A tyrosine on one strand of the target lies under several side chains of the starting binder, with acidic and basic residues all around it. The target is a THIF-type NAD/FAD binding fold domain-containing protein from Lentisphaerota, and the binder is a 71-residue minibinder. All structures and outcomes here are computer predictions of binding, and none is measured.

Target sequence: MEKRKGGRMSKLIIIGLGGIGGALAEPMARYMAHSKDSRRQILLIDGDRYEPKNADRQRVACDEVGMHKADAWARRLSRMFPRLDVKGVTDYVTPANIQRMIQAEDAVMLCVDNHATRNLVQEHMLRLRDAILVSGGNDYTDGNVQIFLKRKGRALTAPITKHHPEIALPRDKRPDEIGCDEEIPESPQLVFANFMAAALMMNAYHRIVSGPTPSYSEVYFDIGKNIARTVKRAA

Starting binder: SELEVRAFRDGNDIVVIIKFDGNEERFRLPASSDNFRRVRVPSNDDDDYDYFVLVFVDGNDVDVITLRRRR

Predicted complex (target, then binder):
Amino acid sequence: MEKRKGGRMSKLIIIGLGGIGGALAEPMARYMAHSKDSRRQILLIDGDRYEPKNADRQRVACDEVGMHKADAWARRLSRMFPRLDVKGVTDYVTPANIQRMIQAEDAVMLCVDNHATRNLVQEHMLRLRDAILVSGGNDYTDGNVQIFLKRKGRALTAPITKHHPEIALPRDKRPDEIGCDEEIPESPQLVFANFMAAALMMNAYHRIVSGPTPSYSEVYFDIGKNIARTVKRAA
Amino acid sequence: SELEVRAFRDGNDIVVIIKFDGNEERFRLPASSDNFRRVRVPSNDDDDYDYFVLVFVDGNDVDVITLRRRR
Repeated sequence: MEKRKGGRMSKLIIIGLGGIGGALAEPMARYMAHSKDSRRQILLIDGDRYEPKNADRQRVACDEVGMHKADAWARRLSRMFPRLDVKGVTDYVTPANIQRMIQAEDAVMLCVDNHATRNLVQEHMLRLRDAILVSGGNDYTDGNVQIFLKRKGRALTAPITKHHPEIALPRDKRPDEIGCDEEIPESPQLVFANFMAAALMMNAYHRIVSGPTPSYSEVYFDIGKNIARTVKRAA
Repeated sequence: SELEVRAFRDGNDIVVIIKFDGNEERFRLPASSDNFRRVRVPSNDDDDYDYFVLVFVDGNDVDVITLRRRR
């Protein structure tokens, strides 16, 4: 009974290993390896493979082009932090698999670039008894972090859909819904905005697990204007 | 598309003016502590992006952050 306290089966789940997720994966694993947090398993979820152009903003070695991002990161982090259990999932989060992937004692760092996946993950986590969701997004110089926190059946922050109609009623598609002949539009990206989003997401996680409920539920920034601001949204 | 945002203090209020694609929105926030407004900028359904204006009032200061997000 008492050996199960401390979340031995609990996971830290990173969804998306693109610009933000690629900036987050190693420092987050380093944090987890040395923290008092009981989550010793890291699950990396991304269905994509590295392409040659990913080197603009992402850590990729030349022999890793063509590998699944989730496998490449799982290999790197397992070598760097042998006491962590790091696993890659070379698939996207979908309605068919989300119940197996995300459970109540897990924490989710959501690093995707589409609202449809944000909606799917938030709606699933809303139904869990406990939930830690930290969602990040950015465009060229701007970015945001949003938190959904639920403890013992009580939501402590609003779901990320409540104040964001673009997430509640997404117009885009999940990666698993995109046809093989569809073109995926590219947005301009700046690696510094990815690092800022990743840092703010990791800080949000740290504040959630280290002390009282955070005094904010959303962070907004623009590195072009050199500003960042927090806000607490009504639950 | 050219998003222009102006914000200025007018007495005890902050006046915010948002101009985008020939449309103009105007609103006021009390210049009291911890005011916040998030506005989705009206745009055509066929635009590739949503635009948001976030206004933070911090005592005597006003910060404006604009966000662009692919639809």

That tyrosine is the target's Y220, covered at the outset by binder residues L54, F56, I65 and L67. The binder presents mainly its fourth, fifth and sixth strands. Each mutant is compared with the parent sequence, meaning the best design so far.

The first mutant combines F to L at position 36 with R to Q at position 69, and the modelled interface deteriorates sharply. In the parent sequence, F36 rests on the target's V231 and R233, while R69 forms a salt bridge with D142 and a hydrogen bond with N144. The mutant has no reliable predicted placement, so neither swap can be singled out.

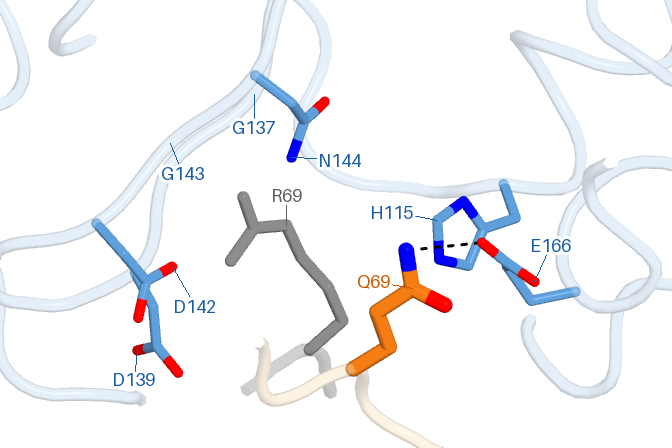
The R to Q swap at position 69 near target D142 and N144, with the old side chain gray, the new one orange and target residues blue. In every panel, a dashed line is a polar contact in that particular model; the text counts only contacts that most of the models share.

With L to E at position 67, on the sixth strand, the modelled interface improves. Leucine lies against the target's D142 and Y220; glutamate keeps the Y220 contact and adds a hydrogen bond to N144, as the binder's R69 gives up its own. The binder's F36 and R38 also reach Y220. These gains apparently outweigh the cost of a negative charge near target D142 and E166. This mutant becomes the parent sequence.

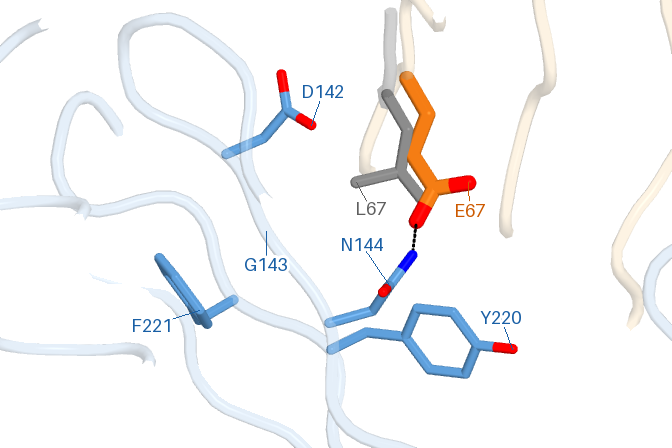
The L to E swap at position 67, with target D142, N144 and Y220.

Shortening that side chain, E to D at position 67, makes the modelled interface deteriorate greatly. Aspartate has the same partners as glutamate, so its own contacts do not explain the result. Elsewhere, binder F36 and R38 lose their hold on target Y220, which suggests that the shorter reach may alter how the binder sits.

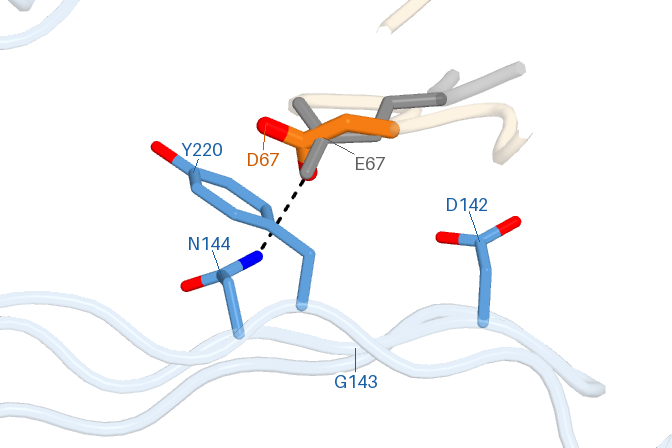
The E to D swap at position 67, with target D142, N144 and Y220.

Next comes F to L at position 36 alone, and the modelled interface deteriorates steeply. Phenylalanine, on the fourth strand, spans the target's Y220, V231 and R233, whereas leucine reaches Y220 and V231 only. The backbone hydrogen bond from binder V64 to target K225 also disappears. A broad, flat ring probably covers this surface better than a branched chain.

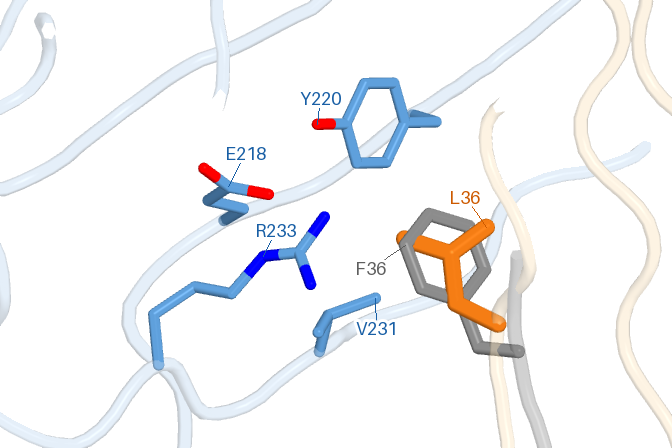
The F to L swap at position 36, with target Y220, V231 and R233.

The modelled interface deteriorates with Y to T at position 49, on the fifth strand. Tyrosine only grazes the target's S187, and threonine finds no lasting partner. So small a contact hardly accounts for the outcome, and the effect may be indirect, since binder F36 slips off target Y220 and R233.

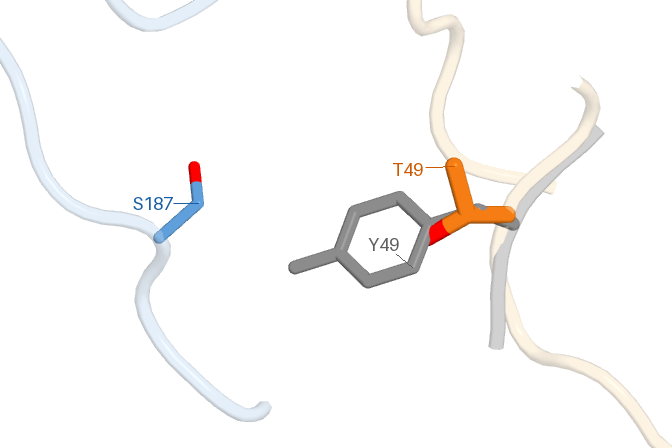
The Y to T swap at position 49, with target S187.

A swap of R to Y at position 69 improves the modelled interface. Arginine's salt bridge with the target's D142 is lost, but tyrosine packs against H115 and E166 and forms a hydrogen bond with N144. A ring with a polar tip seems to suit this spot, offering both surface and a hydrogen bond, even though binder F36 and R38 leave target Y220. The parent sequence now carries E67 and Y69.

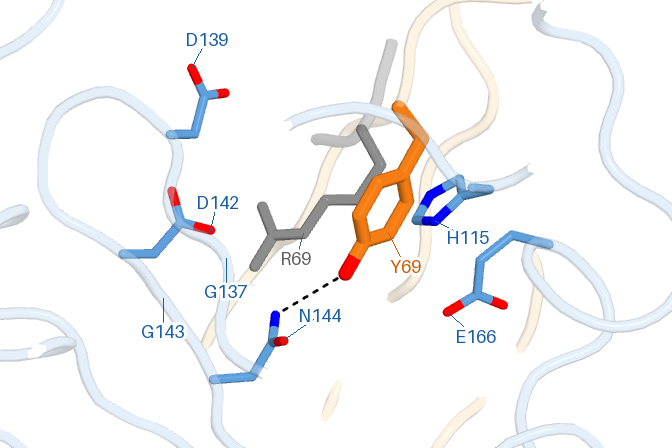
The R to Y swap at position 69, with target H115, D142, N144 and E166.

When the swap is F to I at position 36, the modelled interface deteriorates. Both side chains touch the target's V231, so the contacts offer no explanation. Taken with the leucine mutant, the result suggests that hydrophobic character is not enough here and that the ring's size or shape matters.

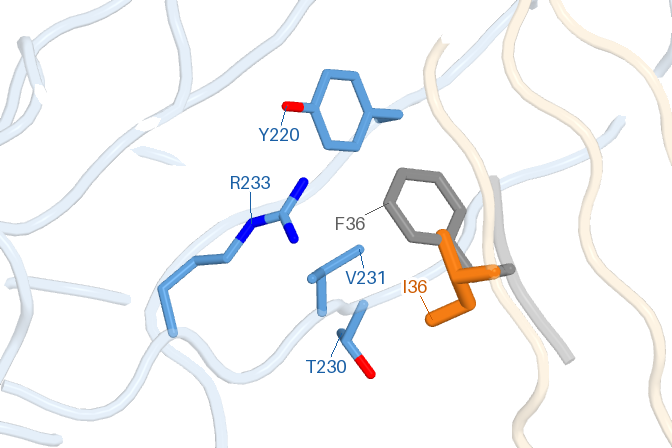
The F to I swap at position 36, with target Y220, V231 and R233.

Pairing R to G at position 38 with R to Y at position 40 brings a severe deterioration of the modelled interface. The binder's R38 forms a hydrogen bond with the backbone of target H163, lies against H164 and makes a salt bridge with E166, while R40 sits near the like-charged R171. Glycine can supply none of those side-chain contacts and tends to destabilize strands. That is a plausible cause, but the mutant cannot be placed with confidence, and the tyrosine may share responsibility.

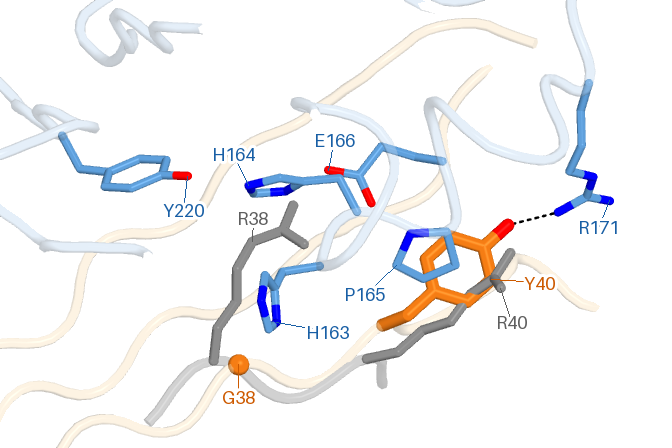
The swaps R to G at position 38 and R to Y at position 40, with target H163, H164, E166 and R171.

Another pair, R to Q at position 40 and L to N at position 54, improves the modelled interface. Glutamine removes a positive charge from beside the target's R171 and only brushes P165. Asparagine, on the fifth strand, lies against Y220 as leucine does. Binder D50 now meets R171, and F36 and R38 return to Y220. Relief of repulsion is a reasonable inference, though neither swap is tested alone. Both pass into the parent sequence.

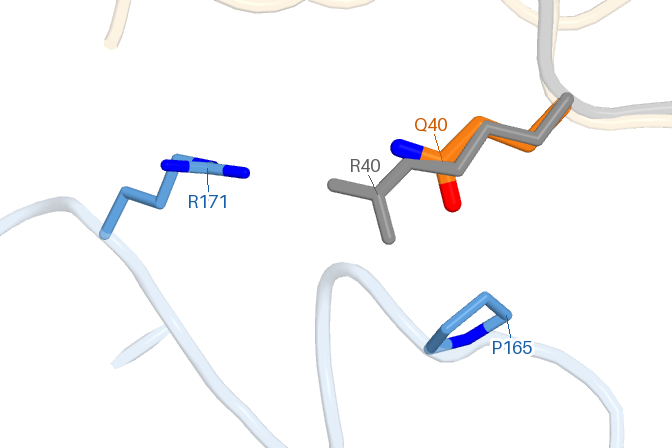
The R to Q swap at position 40, with target P165 and R171.

With V to G at position 64, the modelled interface deteriorates. The residue bonds to the target's K225 through its backbone, and glycine preserves that hydrogen bond. Valine favors an extended strand, so the more flexible glycine may loosen the sixth strand. Consistent with a wider shift, binder R38 loses target Y220 and D50 loses R171.

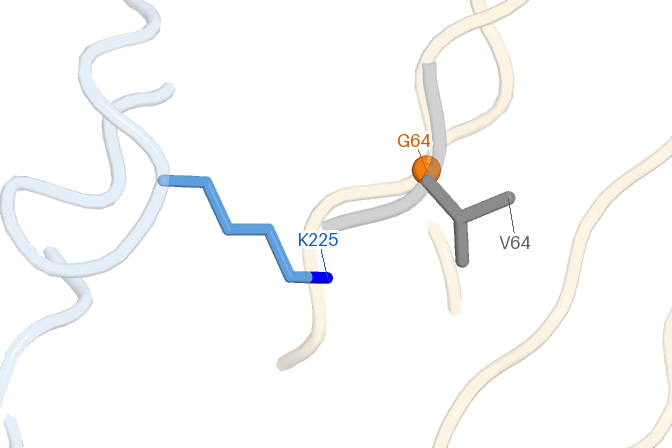
The V to G swap at position 64, with target K225.

Changing F to L at position 52 causes the modelled interface to deteriorate. Phenylalanine, on the fifth strand, covers the target's helical residues P165 and E166, while leucine touches only E166. Aromatic rings stack well on proline, and losing that fit may count for more than the new contacts that binder Y69 makes with target P165 and L169.

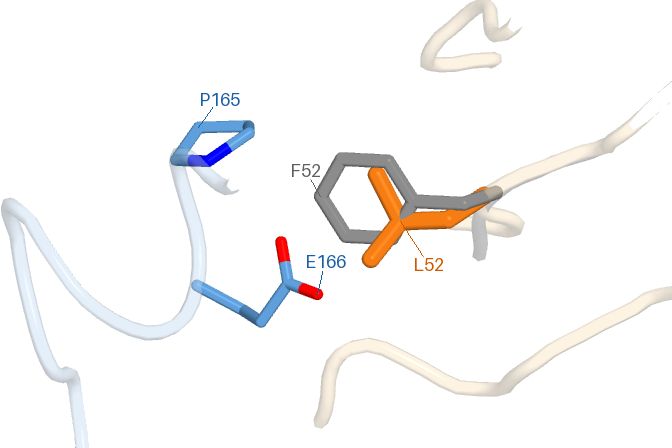
The F to L swap at position 52, with target P165 and E166.

The reverse swap E to L at position 67 leads to a deterioration of the modelled interface. Leucine packs against the target's D142, G143, N144 and Y220 but cannot form glutamate's side-chain hydrogen bond to N144. Binder R38 also loses its bond to the target's H163 backbone. Since aspartate fares poorly too, the position seems to need both polarity and length.

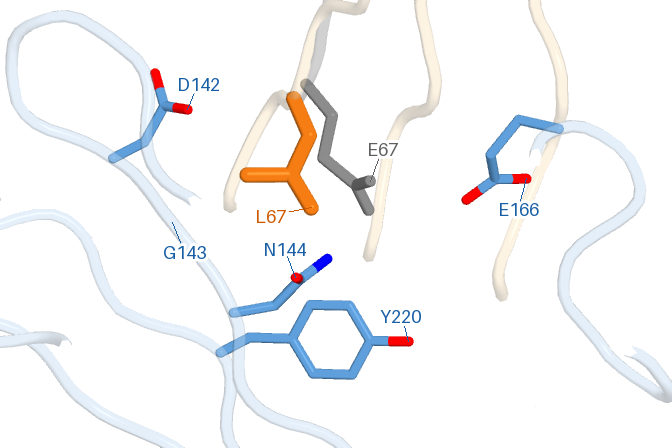
The E to L swap at position 67, with target D142, G143, N144 and Y220.

After F to W at position 56, on the fifth strand, the modelled interface holds about level. Tryptophan keeps phenylalanine's contacts with the target's Y220, R229 and V231 and adds a hydrogen bond to the T230 backbone. Binder F36 and R38 withdraw from Y220, perhaps cancelling the gain. The parent sequence keeps F56.

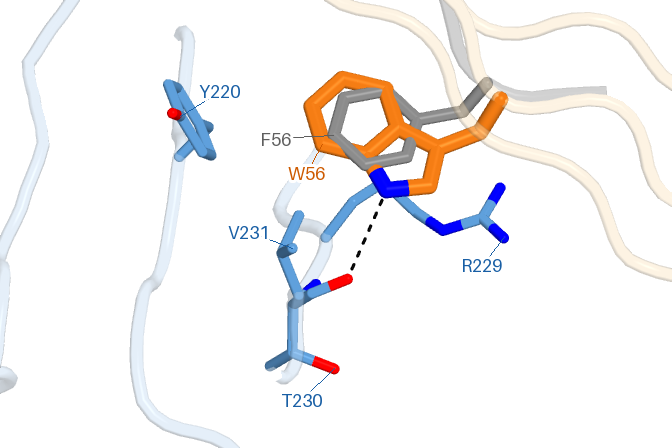
The F to W swap at position 56, with target Y220, R229, T230 and V231.

A mutant with F to M at position 56 and Y to I at position 69 sees the modelled interface deteriorate. Methionine retains the target's R229 but loses Y220 and V231. Isoleucine still touches H115 and E166 but has no hydroxyl to offer N144. Each swap removes a ring and some of its contacts, and either or both could be responsible.

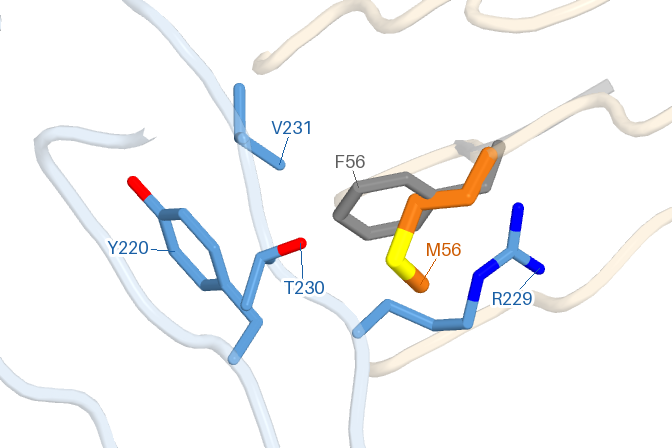
The F to M swap at position 56, with target Y220, R229 and V231.

Together, I to Y at position 65 and R to V at position 70 make the modelled interface deteriorate heavily. Isoleucine nestles among the target's Y220, F221, D222 and I227; tyrosine loses F221 and D222 and reaches K225 instead. Valine touches P185 just as arginine does. A poor fit for the bulky ring is a likely reading, though the two swaps are not separated.

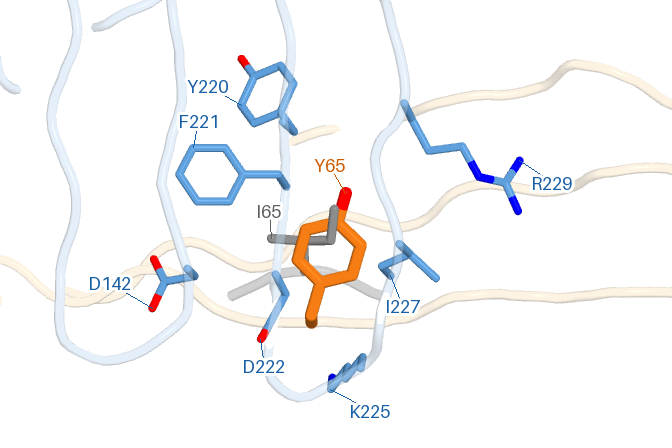
The I to Y swap at position 65, with target Y220, F221, D222, K225 and I227.

V to I at position 64 leaves the modelled interface essentially unchanged. The backbone hydrogen bond to the target's K225 persists. Isoleucine shares valine's branching and preference for strands, which may explain why it is tolerated where glycine is not. V64 stays in the parent sequence.

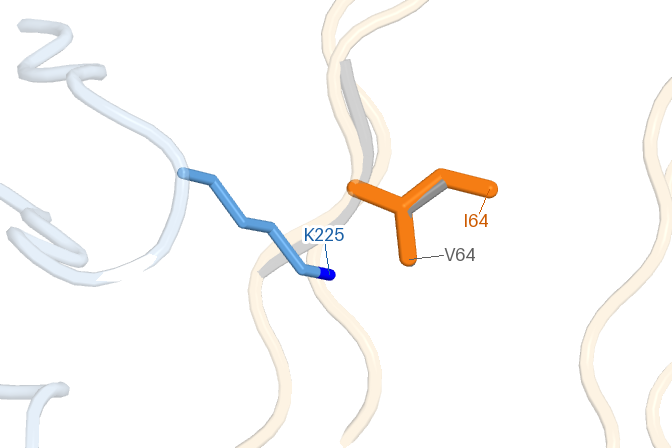
The V to I swap at position 64, with target K225.

For I to E at position 65 with R to N at position 71, the modelled interface deteriorates drastically. Glutamate gives up isoleucine's packing on the target's Y220, F221, D222 and I227 and brings a negative charge near D142. Asparagine, at the binder's tail, trades a like-charge encounter with target R171 for a hydrogen bond. That trade looks benign, so suspicion falls on position 65, without proof.

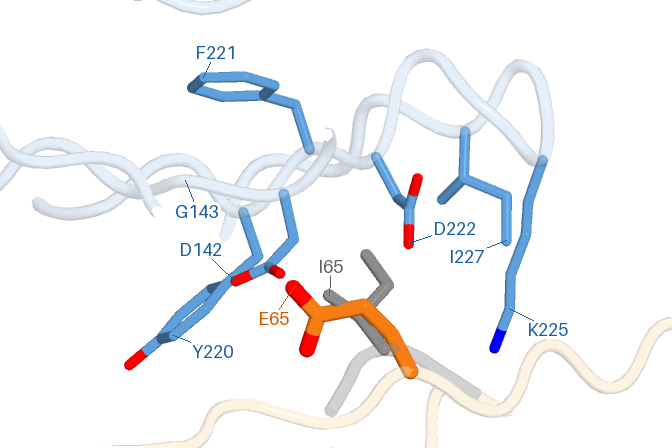
The I to E swap at position 65, with target Y220, F221, D222 and I227.

The best design overall carries Q40, N54, E67 and Y69. Its modelled interface is greatly improved over the start and is predicted with confidence.

Final binder: SELEVRAFRDGNDIVVIIKFDGNEERFRLPASSDNFRRVQVPSNDDDDYDYFVNVFVDGNDVDVITERYRR

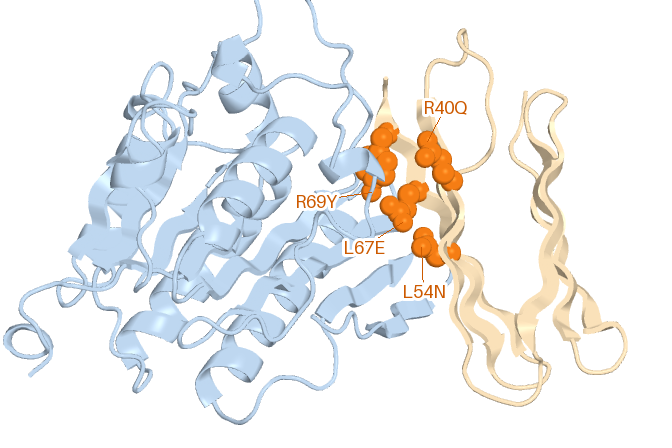
The final complex, with the target pale blue, the binder pale orange and the side chains that differ from the start as orange spheres.

The predictions favor a binder that covers the target's Y220 and its neighbors with phenylalanine at position 36, an aromatic ring at 56 and, probably, a compact hydrophobic residue such as isoleucine at 65. Against the target's P165 and E166 they favor phenylalanine at 52. Around the target's N144 they favor glutamate at 67, with its full length, and tyrosine at 69.

In the best model, the binder's R38 pairs with target E166, D50 with R171, D63 with R229 and R68 with D139. A neutral residue at 40 is favored in combination with asparagine at 54, and position 64 appears to need a branched, strand-forming residue. The predictions disfavor aliphatic replacements for the rings at 36 and 52, threonine at 49, glycine at 64, and aspartate or leucine at 67. Glycine at 38 and tyrosine or glutamate at 65 also look best avoided, although that evidence comes only from paired swaps.